Client: The target is a PilZ domain-containing protein from Candidatus Manganitrophaceae.

Target sequence: MQEERREDQRSTFHLRTEVLPREGKTQINLLRANIGFGGIGGFTRDEVEGLGLTDIRVYFSQRSGELKSETVSGKIVWEKQDGNFRALGISFSALTHKEHPLLISYLQYADQFD

Starting minibinder: MIIIDIYFNGNEVLLLVELENGLWLSVDYDDEDLDDEDDEKIKKRAIKEVKKALKKHGLDDFSSSEVSIH

A model of the two together, with the target as the first chain:
């Protein structure tokens, strides 16, 4: 019954991620973000106003229910239309334990399951 | 209360779900009859699919939701 597999849903957890391009460009909210050590692949319905330097804000849930965020510098390196979505790729600048402890911990944890 | 935002790409439906703990869950599925469904039918299925996804991940159900089509 091929219909059952074709109609099955897919679901995954991800971190809330905001892309904050420089030079007054509009914030891009990612609907889905795959975050790795080299950067992020994701999708948006927002306008992407070109490639280039960006800040990226990533949110982390704490056990207390508090959200914390970390901002990392990076670069939008590609984008393409994917139907009604725009897919984009972002590379990170250097991550440091001083400035990005939560993101580094997340990436080290996620790497254990690859 | 959870928040469900509904997006479309052809016959594919993407749900972006903000959970009460601030974590985000994305859910996607195909709906072959999407063009023939009204908004209320689309929203009802979205709630059903979110409940199904939560059960798959061993999470508790929700009692209330805010659902928006985009």
């Amino acid at each position: 019954m091929q219909e059952e597999r074709r109609e099955d849903q897919r679901s995954t957890f991800h971190l809330r991620t905001e892309v904050l391009p420089r030079e007054g460009k509009t914030q891009i909210n990612l609907l889905r973000a795959n975050i790795g050590f080299g950067g992020i692949g994701g999708f948006t319905r927002d306008e992407v106003e070109g490639l280039g330097l960006t800040d990226i804000r990533v949110y982390f849930s704490q056990r207390s229910g508090e959200l914390k965020s970390e901002t990392v510098s990076g670069k939008i390196v590609w984008e393409k239309q994917d139907g009604n979505f725009r897919a984009l790729g972002i590379s990170f600048s250097a991550l440091t334990h001083k400035e990005h402890p939560l993101l580094i911990s997340y990436l080290q944890y996620a790497d254990q399951f690859d | 209360m959870i928040i469900i935002d509904i997006y479309f790409n052809g016959n594919e439906v993407l749900l972006l779900v903000e959970l009460e703990n601030g974590l985000w869950l994305s859910v996607d599925y195909d709906d072959e009859d999407l063009d023939d469904e009204d908004d209320e039918k689309i929203k009802k299925r979205a709630i059903k699919e979110v409940k199904k996804a939560l059960k798959k991940h061993g999470l508790d159900d929700f009692s209330s939701s805010e659902v928006s089509i985009h």

Consultant: All structures and binding effects here are computed predictions, with no experimental measurements behind them.

Client: In binder strand 3, L23 rests on target F13, while W24 pairs backbones with target H14 and touches H14 and R16. Is L23Q/W24L worth pursuing for binding?

Consultant: Yes, it is predicted to bind better, and it becomes the template. Both positions keep their contacts, while binder E18 gains a salt bridge to target R16 and binder H57 settles against target S11. The smaller leucine may leave R16 room to reach E18, though neither mutation is isolated.

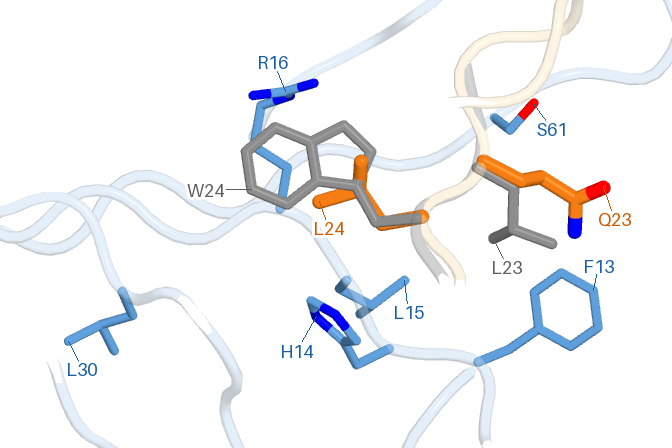
Binder L23Q/W24L beside target F13, H14 and R16, with old side chains gray, new ones orange and target residues blue. Only one of the repeated predictions is pictured each time, with dashes for its possible hydrogen bonds; a bond that most other predictions lack is treated as absent in the text.

Client: Y7 in strand 1 contacts target L31, R45 and F85; L14 in strand 2 shares L31 and F85. Would you expect Y7L/L14Y to help engagement?

Consultant: No, it should hinder it. L7 keeps only F85, Y14 just grazes target R32, and hydrogen bonds to target D82 and N84 disappear. Swapping the large and small side chains probably spoils the fit on this hydrophobic patch.

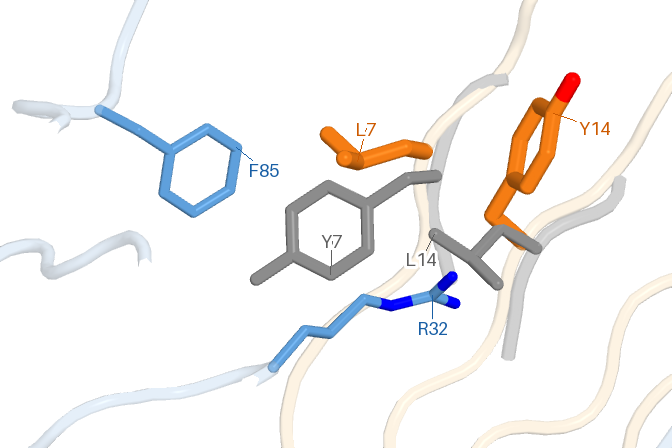
Y7L/L14Y near target R32 and F85, with the old binder overlaid on the new pose.

Client: D28 pairs backbones with target R10 and salt-bridges R10 and R32. In the helix, K56 brushes target Q9, and H57 hydrogen-bonds target S11 and touches F13. Does D28E/K56Y/H57M bind more tightly or more loosely than the template?

Consultant: Much more loosely, by prediction, with no reliable placement on the target. Methionine cannot reproduce histidine's hydrogen bond, which may matter, but the cause is unresolved.

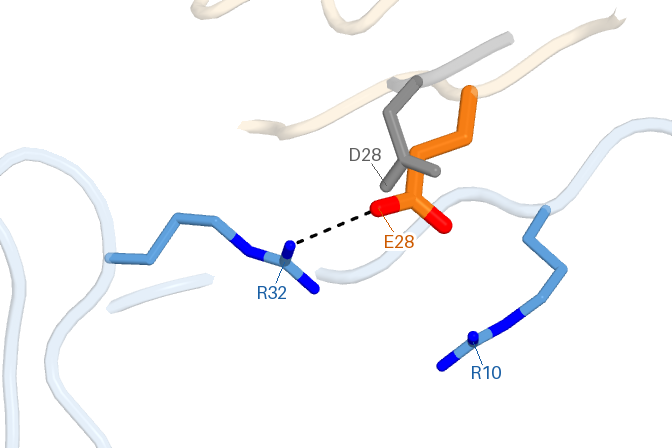
D28E with target R10 and R32.

Client: F8 hydrogen-bonds target N84 through its backbone, Q23 touches target F13, and L24 lies along target H14 and R16. Where does F8I/Q23L/L24W stand?

Consultant: Far behind the template in predicted binding. All three positions keep their contacts, but restoring the starting residues at 23 and 24 comes with loss of the E18 bridge and some packing against target S11. That fits tryptophan crowding R16, although F8I may contribute.

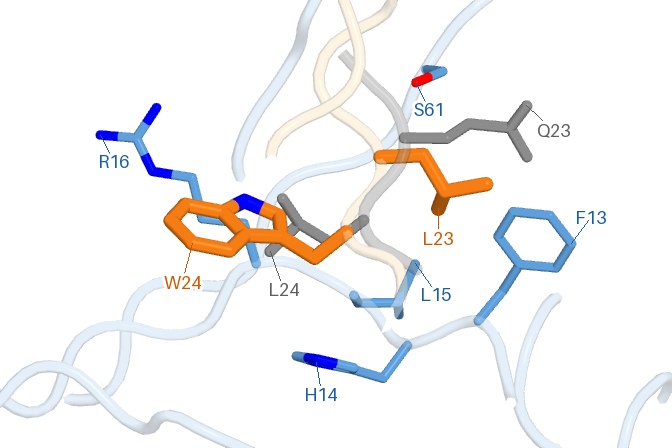
Q23L/L24W near target F13, H14 and R16.

Client: N9 hydrogen-bonds the backbone of target D82 and N84 and touches G83 and F85. L24 contacts target H14 and R16. Would N9T/L24I be a gain or a loss?

Consultant: A large predicted loss. T9 retains only a faint contact with F85, and I24 keeps the backbone pairing but stops packing against H14. Threonine probably cannot replace the amide's bonds to that target loop.

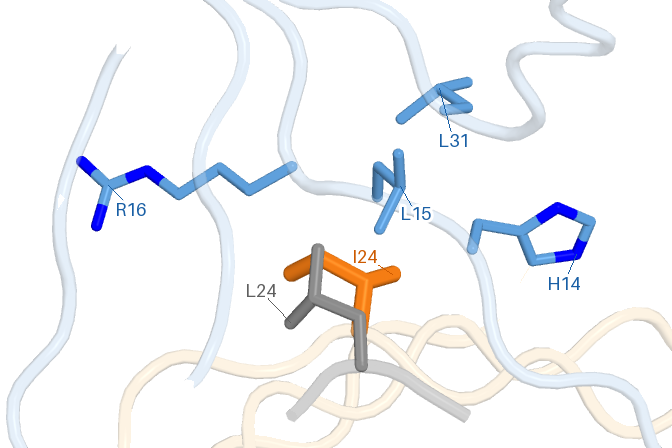
L24I beside target H14 and R16.

Client: L14 covers target L31 and F85, L25 lies over target S11, T12 and F13, and E49 in the helix hydrogen-bonds target Q9. Is L14R/L25E/E49W worth pursuing?

Consultant: No, predicted binding is far worse, and the complex has no dependable arrangement. Burying charges where two leucines sat is a plausible cause.

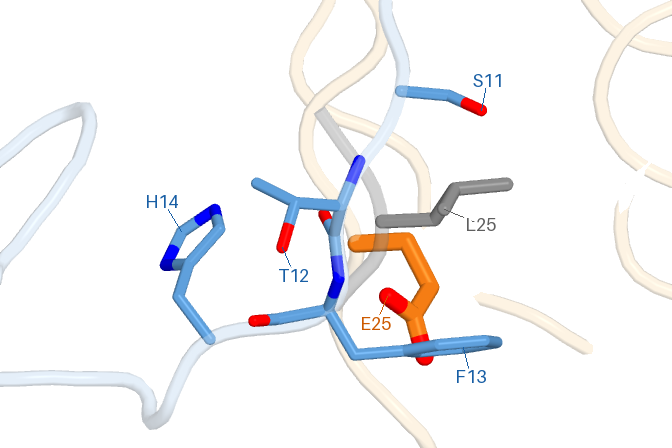
L25E on the earlier design's pose, beside target S11, T12 and F13.

Client: E12 has no lasting target contact, while L25 spans target S11 to F13. Should E12H/L25Q help?

Consultant: No, it should hinder engagement severely, and no trustworthy pose emerges. A second polar replacement for L25 suggests that the surface beside F13 needs a nonpolar partner, though E12H is not excluded.

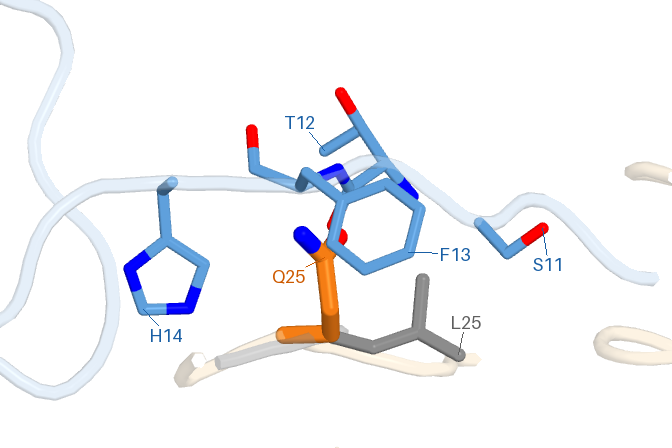
L25Q on the earlier design's pose, beside target S11, T12 and F13.

Client: With N9 bonded to the target's D82–N84 loop and L25 over target S11 to F13, is N9F/L25M tighter or looser?

Consultant: Far looser in the model. F9 touches target F85 but loses both hydrogen bonds, and M25 keeps only F13. Since methionine stays nonpolar, I suspect the missing amide more.

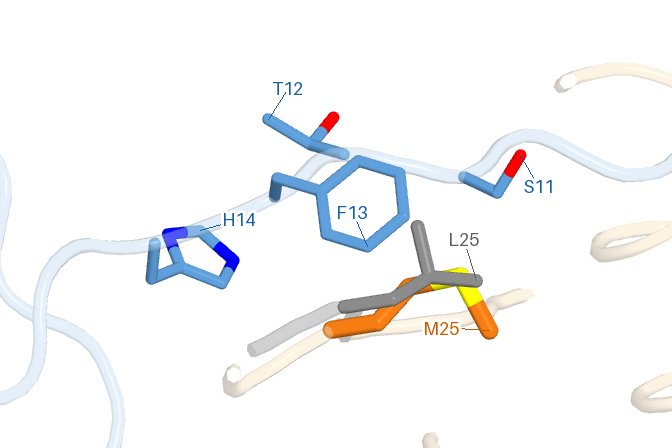
L25M near target S11, T12 and F13.

Client: N9 holds that same loop, E49 bonds to target Q9, and H57 to target S11. Where does N9F/E49L/H57L rank?

Consultant: Far behind, as predicted binding goes. Nonpolar contacts remain with target F85 and F13, and faintly Q9, but all three positions lose their hydrogen bonds. Binder L14 also leaves target L31 and F85. Extra hydrophobicity seems a poor substitute for these polar links.

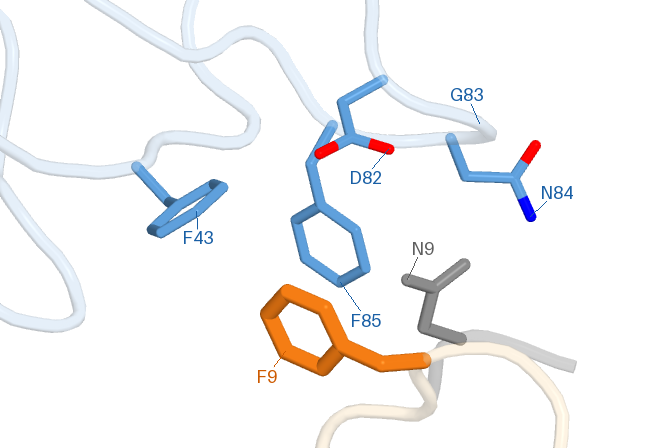
N9F beside target D82, G83, N84 and F85.

Client: Y7 touches target L31, R45 and F85, F8 bonds to target N84, and E49 to target Q9. Is Y7W/F8V/E49Y a gain or a loss?

Consultant: A large computed loss. Y49 keeps a backbone bond to Q9, but W7 retains only F85, V8 loses contact, and binder N9 loses its loop bonds. The bulkier ring may displace this end of strand 1.

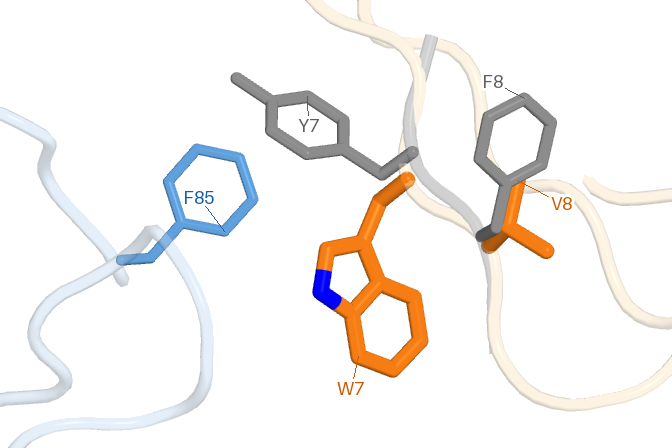
Y7W/F8V near target F85, with the old binder overlaid on the new pose.

Client: L16 in strand 2 rests on target L31, L24 on target H14 and R16, and K56 skims target Q9. Is L16T/L24K/K56D worth pursuing?

Consultant: No, it is predicted to bind far worse. T16 scarcely reaches L31, D56 makes no lasting contact, and K24 keeps leucine's contacts while placing a positive charge by R16. Lost packing and repulsion could both contribute.

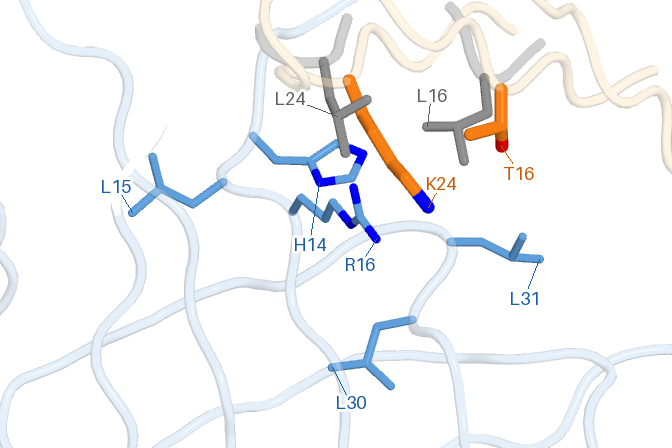
L16T/L24K near target H14, R16 and L31.

Client: F8 makes its backbone bond to target N84, Q23 touches target F13, and S65 in strand 4 has no steady partner. Would you expect F8L/Q23M/S65A to help?

Consultant: No, it should hinder engagement. The contacts are essentially unchanged, so they don't explain why.

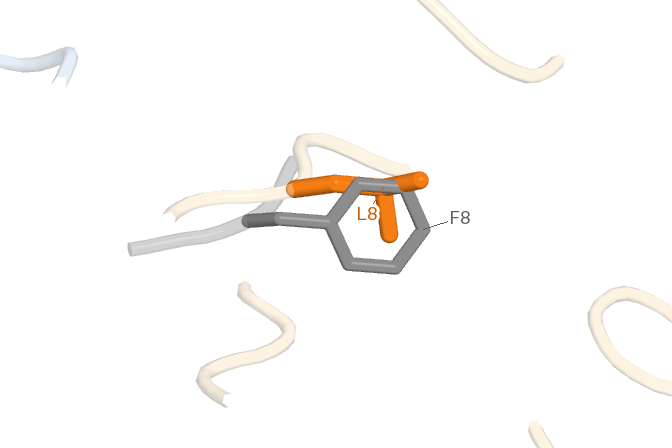
F8L, with no target residue close enough to be drawn.

Client: L14 sits against target L31 and F85, and K56 hardly reaches target Q9. Does L14N/K56R bind more tightly or more loosely?

Consultant: More loosely, the model suggests. R56 adds hydrogen bonds to target Q9 and S11, but N14 leaves the hydrophobic patch, and the bonds to target D82 and N84 vanish. As in the variant containing L14Y, losing leucine may unsettle the neighbouring loop contacts.

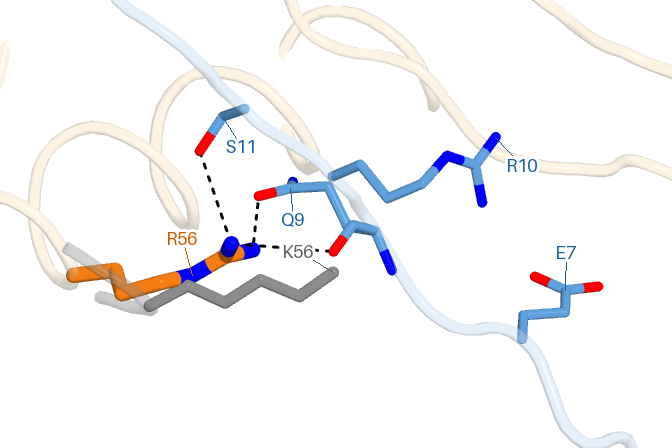
K56R beside target Q9, R10 and S11.

Client: E18 salt-bridges target R16, E49 bonds to target Q9, and A53 in the helix lightly touches target Q9 and S11. Where does E18R/E49D/A53F stand?

Consultant: Far behind in the predictions, without a credible docked structure. Arginine could repel R16, and phenylalanine could crowd the target strand, but their effects cannot be separated.

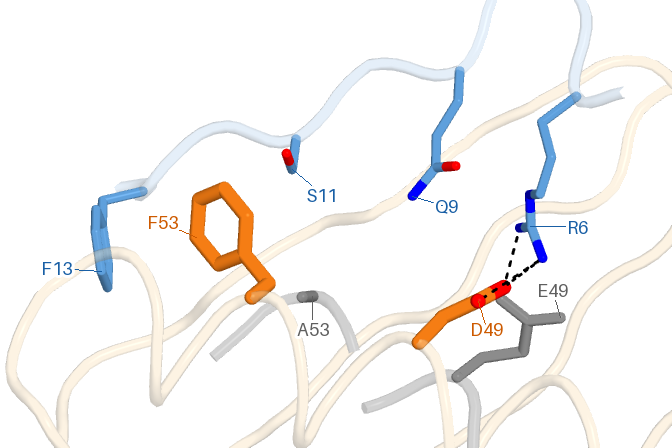
E49D/A53F near target Q9, S11 and F13.

Client: L16 touches target L31, G22 has no steady contact, and D28 bridges target R10 and R32. Would L16Q/G22H/D28E be a gain or a loss?

Consultant: A predicted gain, and this becomes the template. Q16 still lies against L31 and also hydrogen-bonds its backbone, H22 reaches target L67, and E28 keeps the backbone pairing and both salt bridges. The added contacts may explain it, though no single mutation earns the credit. D28E can evidently be accommodated, which points toward K56Y or H57M in its earlier setback.

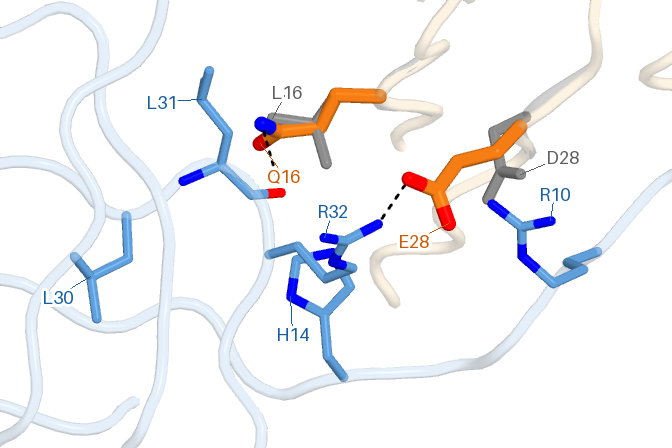
L16Q/D28E with target R10, L31 and R32.

Client: E12 and D30 have no stable target partners, and K52 in the helix grazes target Q9. Is E12D/D30Y/K52R worth pursuing?

Consultant: Not for binding, which is predicted to be about unchanged, so the template stays. D12 and Y30 remain uninvolved. R52 bonds to the backbone of target E7, while binder E28 loses its bridge to target R10, perhaps an even trade.

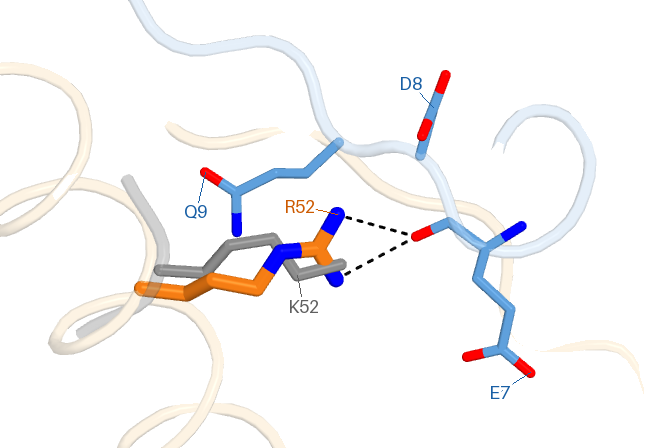
K52R near target E7, D8 and Q9.

Client: E28 bridges target R10 and R32, Y29 brushes target D8 and Q9, and K56 skims that Q9 too. Should E28D/Y29E/K56L help?

Consultant: No, it should hinder engagement greatly, leaving the pose uncertain. Aspartate served at 28 in earlier templates, so I suspect the other mutations; E29 might repel target D8.

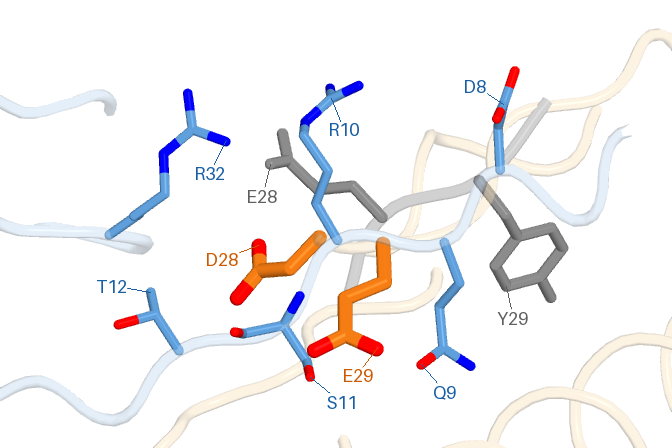
E28D/Y29E on the earlier design's pose, near target D8, R10 and R32.

Client: Y7 contacts target L31, R45 and F85, and Q23 contacts target F13. Is Y7F/Q23K tighter or looser?

Consultant: Far looser by prediction, with no well-defined complex. Either losing the hydroxyl or adding a charge beside F13 could be responsible; the contacts don't settle it.

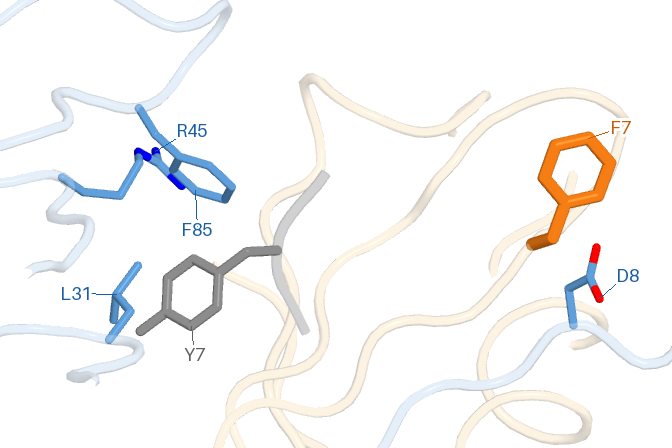
Y7F on the earlier design's pose, beside target L31, R45 and F85.

Client: L25 covers target S11 to F13, E28 bridges target R10 and R32, and E49 bonds to target Q9. Where does L25M/E28N/E49S stand?

Consultant: About level in predicted binding, so the template stays. M25 contacts S11 and F13, S49 keeps the bonds to Q9, and N28 keeps the backbone pairing without either salt bridge. Those bridges therefore look dispensable here, and methionine's tolerance points to N9F as the earlier problem in N9F/L25M.

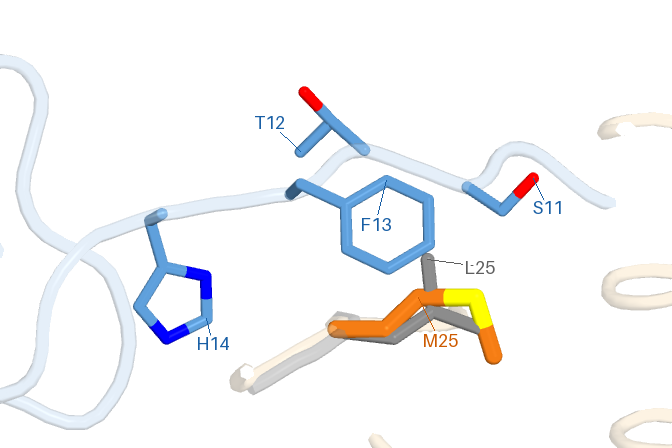
L25M against target S11, T12 and F13.

Client: Which design is best overall?

Consultant: The one carrying L16Q/G22H/L23Q/W24L/D28E, which is predicted to bind far better than the start, with a confidently modelled interface.

Its sequence: MIIIDIYFNGNEVLLQVELENHQLLSVEYDDEDLDDEDDEKIKKRAIKEVKKALKKHGLDDFSSSEVSIH

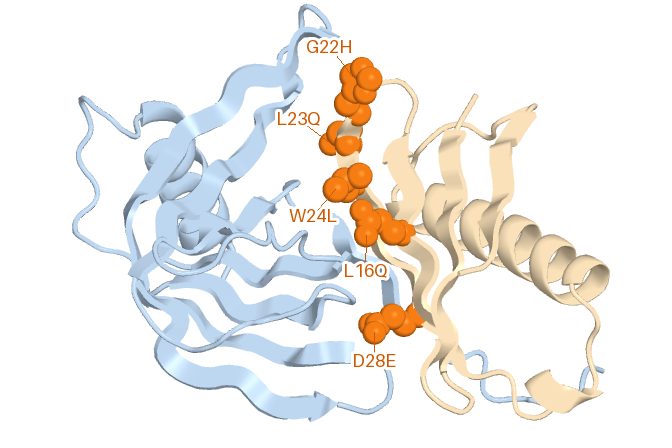
The final complex, with the target pale blue, the binder pale orange and side chains that differ from the start as orange spheres.

Client: What does this target want from a binder?

Consultant: The predictions favor a strand that pairs binder positions 24, 26 and 28 with the backbone of target H14, T12 and R10. Along it, they favor leucine at 24 and a nonpolar leucine or methionine at 25 against target F13, while 28 accepts an acid or an amide. Binder E18 complements target R16, and H57 and a polar residue at 49 hydrogen-bond target S11 and Q9.

They also favor binder Y7 and L14 on the target's L31/F85 patch, with N9 bonded to the D82–N84 loop. The best design adds Q16 against target L31 and H22 against target L67, and keeps F8 and Q23.

Because mutations came in groups, the warnings are inferences: avoid replacing binder Y7, N9 or L14, making position 25 polar, placing positive charge near target R16, or trading the helix's hydrogen bonds for hydrophobic bulk.